A binder for this site on Putative glutaredoxin.1, from Actinomycetes, faces a problem of mixed chemistry. On the helices and an adjoining loop, greasy proline, isoleucine and phenylalanine side chains lie among lysine, arginine and glutamine. The binder has to cover the nonpolar surface while leaving the polar groups with either water or a partner.

The target sequence is: MTKPLPASDEVVLYWRPGCPFCIKLRTQLRFSRLRYTEVNIWKSPDAAAYVRSVADGNETVPTVNVAGHPLVNPSRQELLAAVREHAPQALR

The starting binder, a nanobody of 116 residues, is: EVQLVESGGGLVQPGRSLTLSCAASGFTFRIYFGGWYRQAPGKQRELVAAIVDDETNYADSVKGRFTISRDNAKNSIYLQMNSLRPEDTALYYCAASPDFALGPYWGQGTQVTVSS

Folding the sequences together gives this model.
Amino acid sequence: MTKPLPASDEVVLYWRPGCPFCIKLRTQLRFSRLRYTEVNIWKSPDAAAYVRSVADGNETVPTVNVAGHPLVNPSRQELLAAVREHAPQALR
Amino acid sequence: EVQLVESGGGLVQPGRSLTLSCAASGFTFRIYFGGWYRQAPGKQRELVAAIVDDETNYADSVKGRFTISRDNAKNSIYLQMNSLRPEDTALYYCAASPDFALGPYWGQGTQVTVSS
Repeated sequence: MTKPLPASDEVVLYWRPGCPFCIKLRTQLRFSRLRYTEVNIWKSPDAAAYVRSVADGNETVPTVNVAGHPLVNPSRQELLAAVREHAPQALR
Repeated sequence: EVQLVESGGGLVQPGRSLTLSCAASGFTFRIYFGGWYRQAPGKQRELVAAIVDDETNYADSVKGRFTISRDNAKNSIYLQMNSLRPEDTALYYCAASPDFALGPYWGQGTQVTVSS
């Protein structure tokens, strides 16, 4: 299993500039109580490689790692459900 | 070129209302993301209201008092601010992104001052 990049939080969102689904999810999460880290895959080759390892070789974003459980292009509801199950301490 | 121009700021008494407007030009696509940010002296810029793909979201501090809206015919974003409080005093910025574009684009800001 490809190891996620080091991050300060159990929830890591991988995104790129100009991605509409990234804009939507990031906007929704900005108003949530979720504690998470954002990583721009265009500025981190290692992050892009991680995304490819969990998204069938593609750089599909948004991709979110929730305590070791990757979600490819999740809805807000799918993401928050995974957080409640695997990383509930990231919810305030 | 894309330009955003805010208007509608001013000095108002607590409890009153203001409507901020943001007119966007140079967009050939509908506004996908529209947002209102504010920055008070000594504070970080904060996102207080956003509309993205027709979904609206608000910061807890303004929920129930502020309403964001979008008028596609006028290529504009609005912020209705009711029951204004002194802590709403800030420079208010409009931000917007069309579909498939880097962004957001920013306006230069309009001052809102709530004081007796």

The structures here are predictions, and every change in binding is computed from them rather than measured. Numbering runs sequentially along each chain and follows no antibody scheme. Each candidate is made from the best design so far, the incumbent, and compared with it. All edits are to the binder, whose three variable loops are CDR1, CDR2 and CDR3.

## Candidate 1: Valine in CDR2

Q: Binder N57, in CDR2, rests against the ring of target F31. What does the more hydrophobic N57->V do?

A: It brings a large predicted loss, and no reliable bound structure emerges. Valine branches close to the backbone and lacks the amide, so either shape or lost polarity may be responsible.

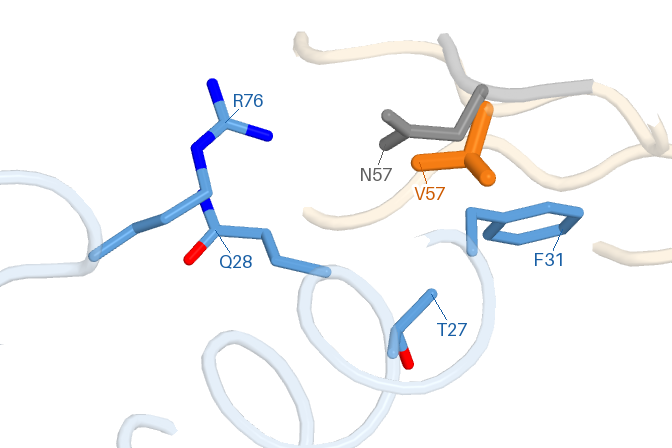
N57->V is overlaid on the incumbent's pose, with the old side chain gray, the new one orange, and target T27, Q28, F31 and R76 blue. Throughout, dashed lines are the polar contacts of just the one model drawn; a bond that most other predictions lack is treated as absent in the text.

## Candidate 2: Larger side chains

Q: In CDR2, binder A50 sits against target F31, which binder Y58 only grazes. In CDR3, A101 brushes target G18. How do A50->I, Y58->W and A101->N fare together?

A: The candidate scores far below the incumbent and cannot be placed on the target with confidence. Crowding around target F31 is plausible, but no single edit can be blamed.

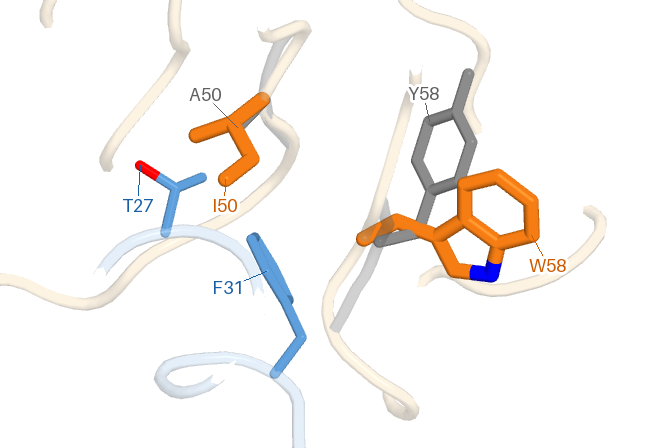
A50->I and Y58->W are overlaid on the incumbent's pose beside target T27 and F31.

## Candidate 3: Histidine in CDR1

Q: Binder Y32, in CDR1, lies against target P20 and I23 and hydrogen-bonds to the P20 backbone. What follows from Y32->H?

A: This is expected to be a much weaker binder. Its placement is uncertain, but the smaller, more polar ring probably covers these nonpolar residues less well.

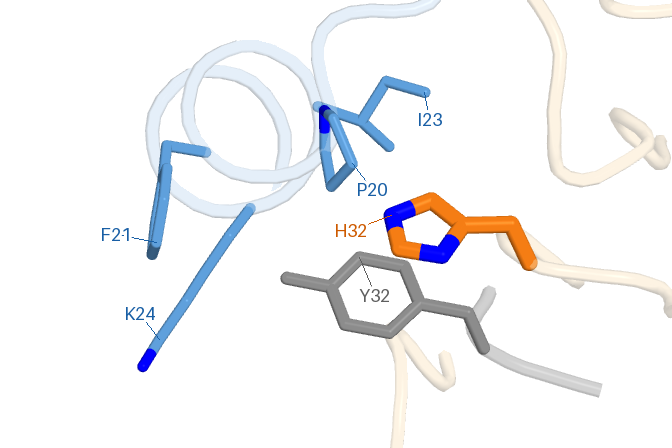
Y32->H is shown with target P20, F21, I23 and K24.

## Candidate 4: Tryptophan in CDR1

Q: Y32->W puts a larger ring at the same contact with target P20 and I23. How does it rank?

A: It ranks far lower, with no dependable pose. Since a smaller and a larger ring both lose, the site seems to ask for a particular shape, beyond being aromatic.

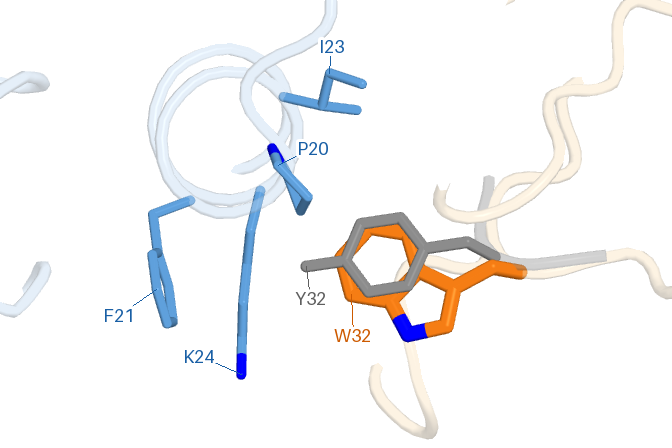
Y32->W is overlaid on the incumbent's pose near target P20, F21, I23 and K24.

## Candidate 5: Glutamine in CDR2

Q: Binder V52 nestles against K24 and T27 on a target helix. Both have polar tips, so what does the polar edit V52->Q bring?

A: The predicted loss is large, and the binding geometry is unresolved. Valine probably meets the carbon portions of those side chains, a job that a long, flexible amide may do poorly.

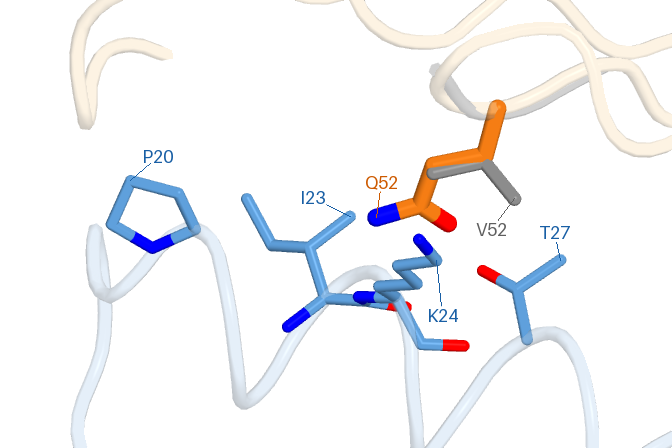
V52->Q is overlaid on the incumbent's pose among target P20, I23, K24 and T27.

## Candidate 6: Polar edits across the loops

Q: Binder Y32 contacts target P20 and I23, binder N57 meets target F31, and F100 in CDR3 leans on target P20. What happens with Y32->K, N57->D and F100->T?

A: The result is a far poorer predicted binder, without a trustworthy pose. Taking aromatic cover from target P20 could explain it, as could the new charges beside nonpolar surface.

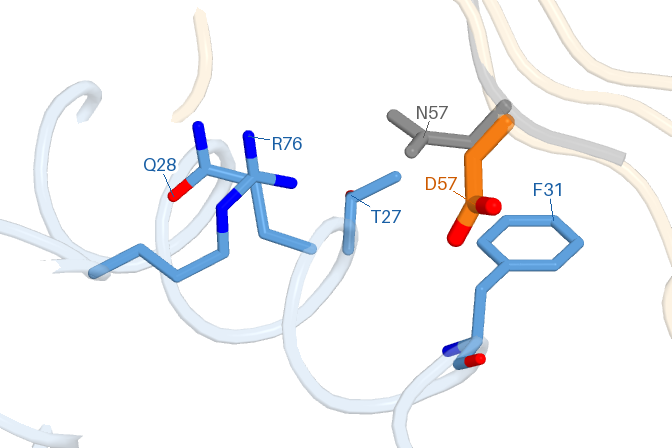
N57->D is overlaid on the incumbent's pose near target T27, Q28, F31 and R76.

## Candidate 7: A hydroxyl, an indole and an amide

Q: Binder F33, in CDR1, presses on target I23, while binder Y58 and A101 skim target F31 and G18, respectively. Where do F33->Y, Y58->W and A101->Q leave the design?

A: It scores far below the incumbent, and there is no reliable structure to explain why. Y58->W also appears in candidate 2, which makes it a suspect, but it is never tested alone.

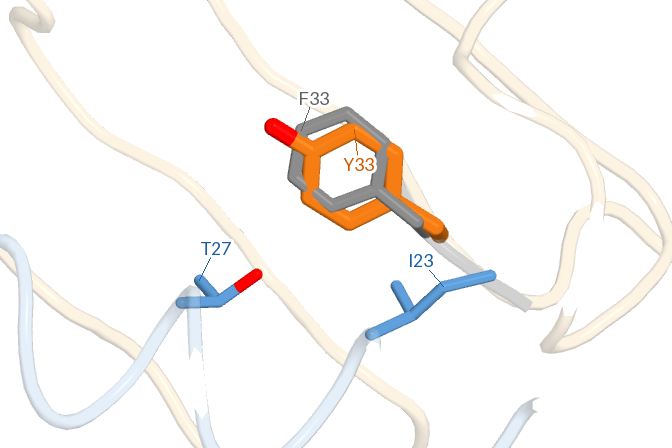
F33->Y is overlaid on the incumbent's pose beside target I23 and T27.

## Candidate 8: Edits in CDR1 and CDR3

Q: Binder F29 in CDR1 and S97 in CDR3 have no lasting target contact, whereas Y32 has its hydrogen bond and packing at target P20 and I23. What comes of F29->S, Y32->F and S97->H?

A: The candidate ranks higher and becomes the incumbent, carrying all three edits forward. Binder F32 keeps the packing without the hydrogen bond, and S29 makes no steady contact. Binder H97 now lies against target I23, while binder F33 loosens there. The new histidine contact may help, but the edits are not separated.

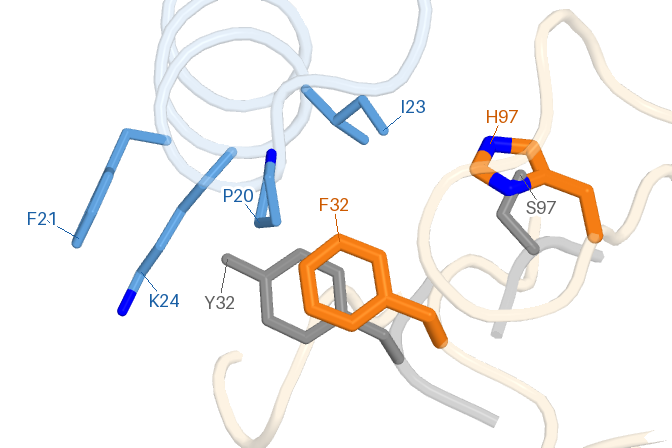
Y32->F and S97->H are shown with target P20, F21, I23 and K24.

## Candidate 9: Histidines and a lysine

Q: Binder F33 now only brushes target I23 and T27, while binder A50 and H97 sit against target F31 and I23, respectively. How do F33->H, A50->H and H97->K compare?

A: Together they give a large predicted loss and no convincing pose. Added polarity near target I23 or bulk near target F31 could each be the cause.

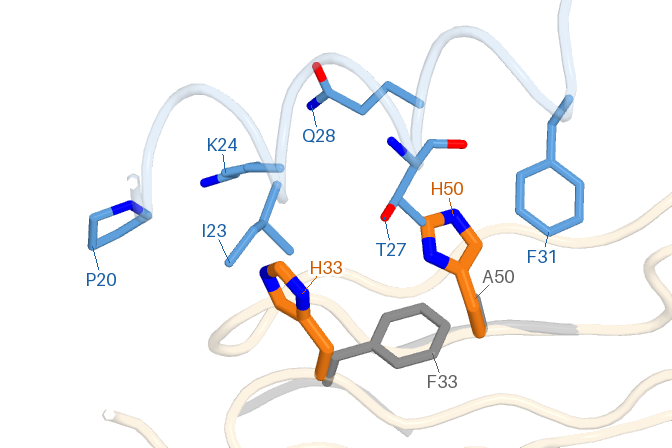
F33->H and A50->H are overlaid on the incumbent's pose near target I23, T27, Q28 and F31.

## Candidate 10: Leucine in CDR3

Q: Binder D99, in CDR3, makes no consistent contact with the target. What does D99->L do?

A: It scores above the incumbent and is kept. Binder L99 settles against target P20, which binder F32 and F100 also touch. A proline ring offers mostly hydrocarbon surface, which likely suits leucine better than a carboxylate that prefers water.

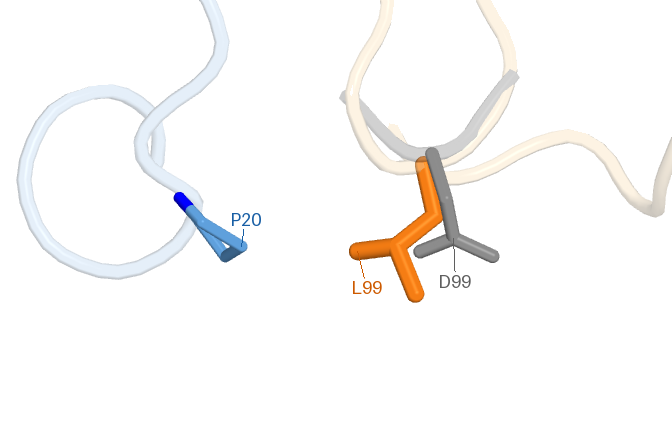
D99->L is shown beside target P20.

## Candidate 11: Tryptophan in CDR2

Q: In this incumbent, binder N57 touches target F31 and also hydrogen-bonds to target R76. What is the effect of N57->W?

A: A much weaker binder is expected, and its pose is uncertain. Valine also loses here, which suggests that this spot between a ring and a charge prefers a compact polar residue.

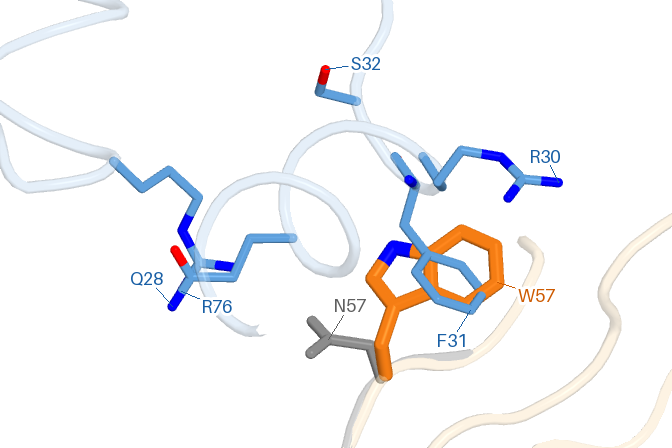
N57->W is overlaid on the incumbent's pose near target Q28, R30, F31 and R76.

## Candidate 12: Glycine, lysine and serine

Q: Binder N57 spans target F31 and R76, and binder L99 and F100 cover target P20. How do N57->G, L99->K and F100->S rank?

A: They rank lower. Binder G57 hardly reaches target F31 and binder S100 loses steady contact, though K99 still lies on target P20. The salt bridge from binder E55 to target R76 disappears, while one forms from binder D53 to target K24. The lost contacts probably outweigh the new one, though each edit's share is unknown.

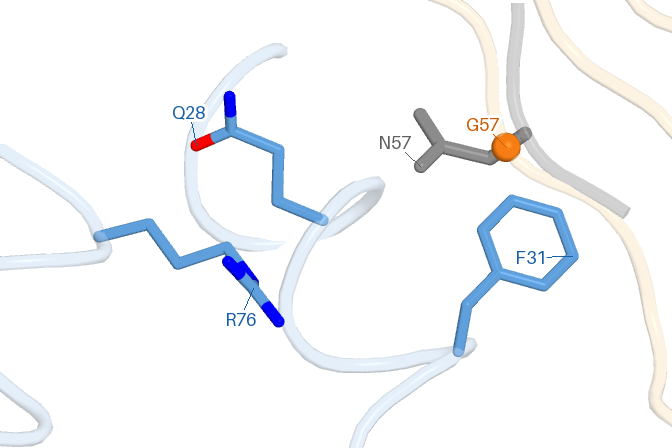
N57->G is shown with target Q28, F31 and R76.

## Candidate 13: Arginine in CDR1

Q: Binder F32 covers target P20 and I23 without a hydrogen bond. What happens when F32->R supplies a donor?

A: The candidate scores far below the incumbent. Binder R32 touches target P20 and bonds to its backbone, but no longer covers target I23. Binder L99 and F100 also come away from the proline. The hydrogen bond apparently cannot pay for a disrupted nonpolar cluster.

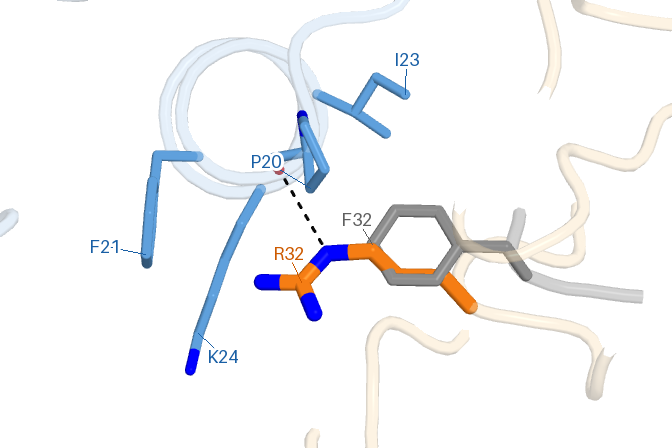
F32->R is shown with target P20, F21, I23 and K24.

## Candidate 14: Tryptophan in CDR3

Q: Binder L102 rests on P17 in a target loop. What does L102->W change?

A: It ranks about level, so the incumbent keeps L102. Binder W102 meets the same proline, and the salt bridge from binder D53 to target K24 appears. There seems to be room for bulk here but little reward for it.

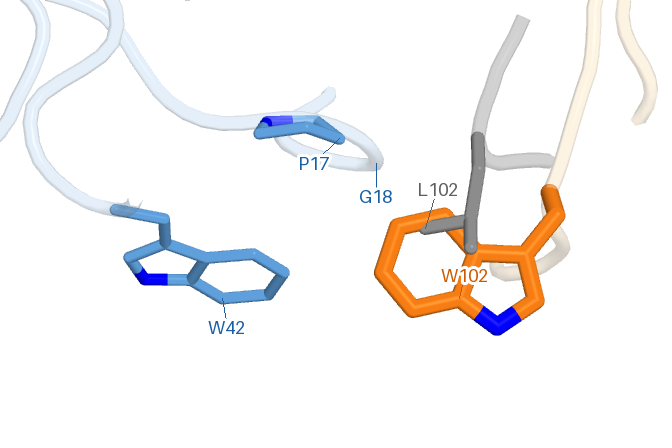
L102->W is shown with target P17, G18 and W42.

## Candidate 15: Tyrosine in CDR1

Q: Binder F32 lies on target P20 and I23. How does F32->Y, which returns the starting residue, fare in this setting?

A: It gives a predicted gain and becomes the incumbent. Binder Y32 keeps the packing and regains the hydrogen bond to the target P20 backbone. Tyrosine likely succeeds by combining phenylalanine's fit with a well-placed donor. Binder D53 also pairs with target K24, but it does so in candidates 12 and 14 without an overall gain.

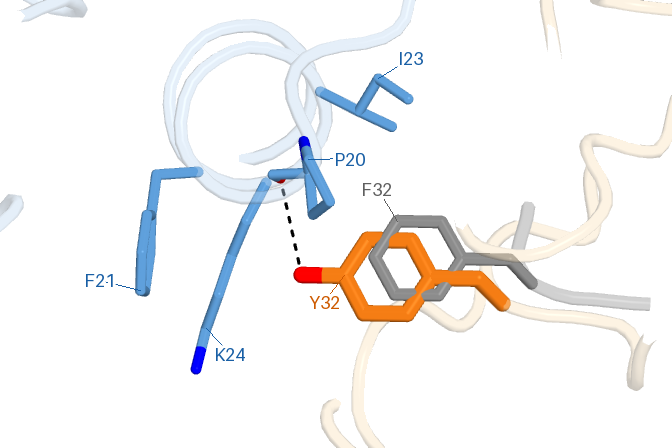
F32->Y is shown with target P20, F21, I23 and K24.

## Candidate 16: Aspartate in CDR3

Q: Binder L99 sits against target P20. With binder Y32 in place, what does the reversal L99->D do?

A: It makes a poorer predicted binder, so L99 stays. Aspartate again has no steady contact, supporting the inference that leucine helps by covering the proline, whether binder position 32 holds phenylalanine or tyrosine.

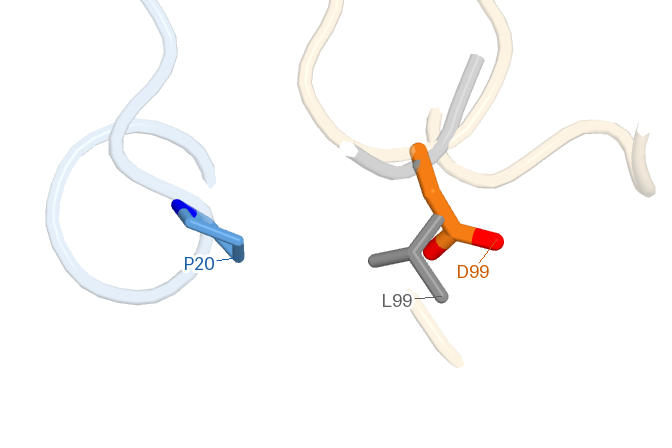
L99->D is shown beside target P20.

## What the predictions favor

Candidate 15 is the best of the series and ranks far higher than the start. It differs from the start by F29->S, S97->H and D99->L, and its interface is predicted with moderate confidence.

Its sequence is: EVQLVESGGGLVQPGRSLTLSCAASGFTSRIYFGGWYRQAPGKQRELVAAIVDDETNYADSVKGRFTISRDNAKNSIYLQMNSLRPEDTALYYCAAHPLFALGPYWGQGTQVTVSS

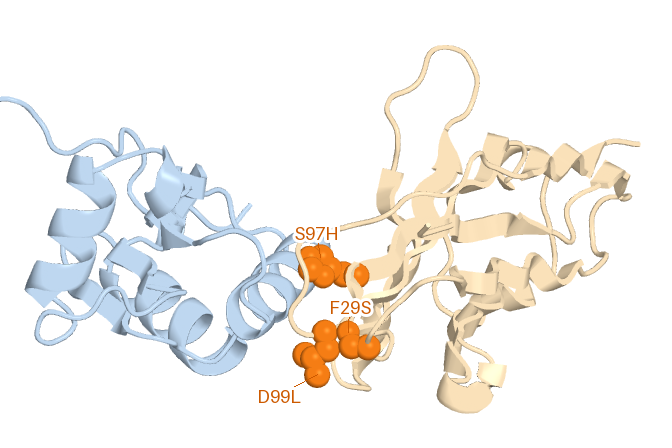
The whole final complex shows the target in pale blue and the binder in pale orange, with side chains that differ from the start as orange spheres.

The predictions favor a largely nonpolar cover over target P20 and I23. The clearest preferences are tyrosine at binder position 32, for packing plus a backbone hydrogen bond, and leucine over aspartate at 99. Binder F33, H97 and F100 complete the cover, though none is tested alone. Against target P17, binder position 102 accepts leucine or tryptophan.

Farther along the helix, the favored binder residues are compact: V52 against target K24 and T27, and polar N57 beside target F31. Binder A50 and framework L47 also touch that ring, and L47 reaches target R30. Acidic side chains meet the target's positive charges, binder D53 pairing with K24 and binder E55 with R76, while E55 also hydrogen-bonds to target Q28. No edit tests how much those acids contribute.

The edits to avoid, on these predictions, are histidine, tryptophan or a positive charge at binder position 32, glutamine at 52, valine or tryptophan at 57, and combinations that strip nonpolar cover from target P20.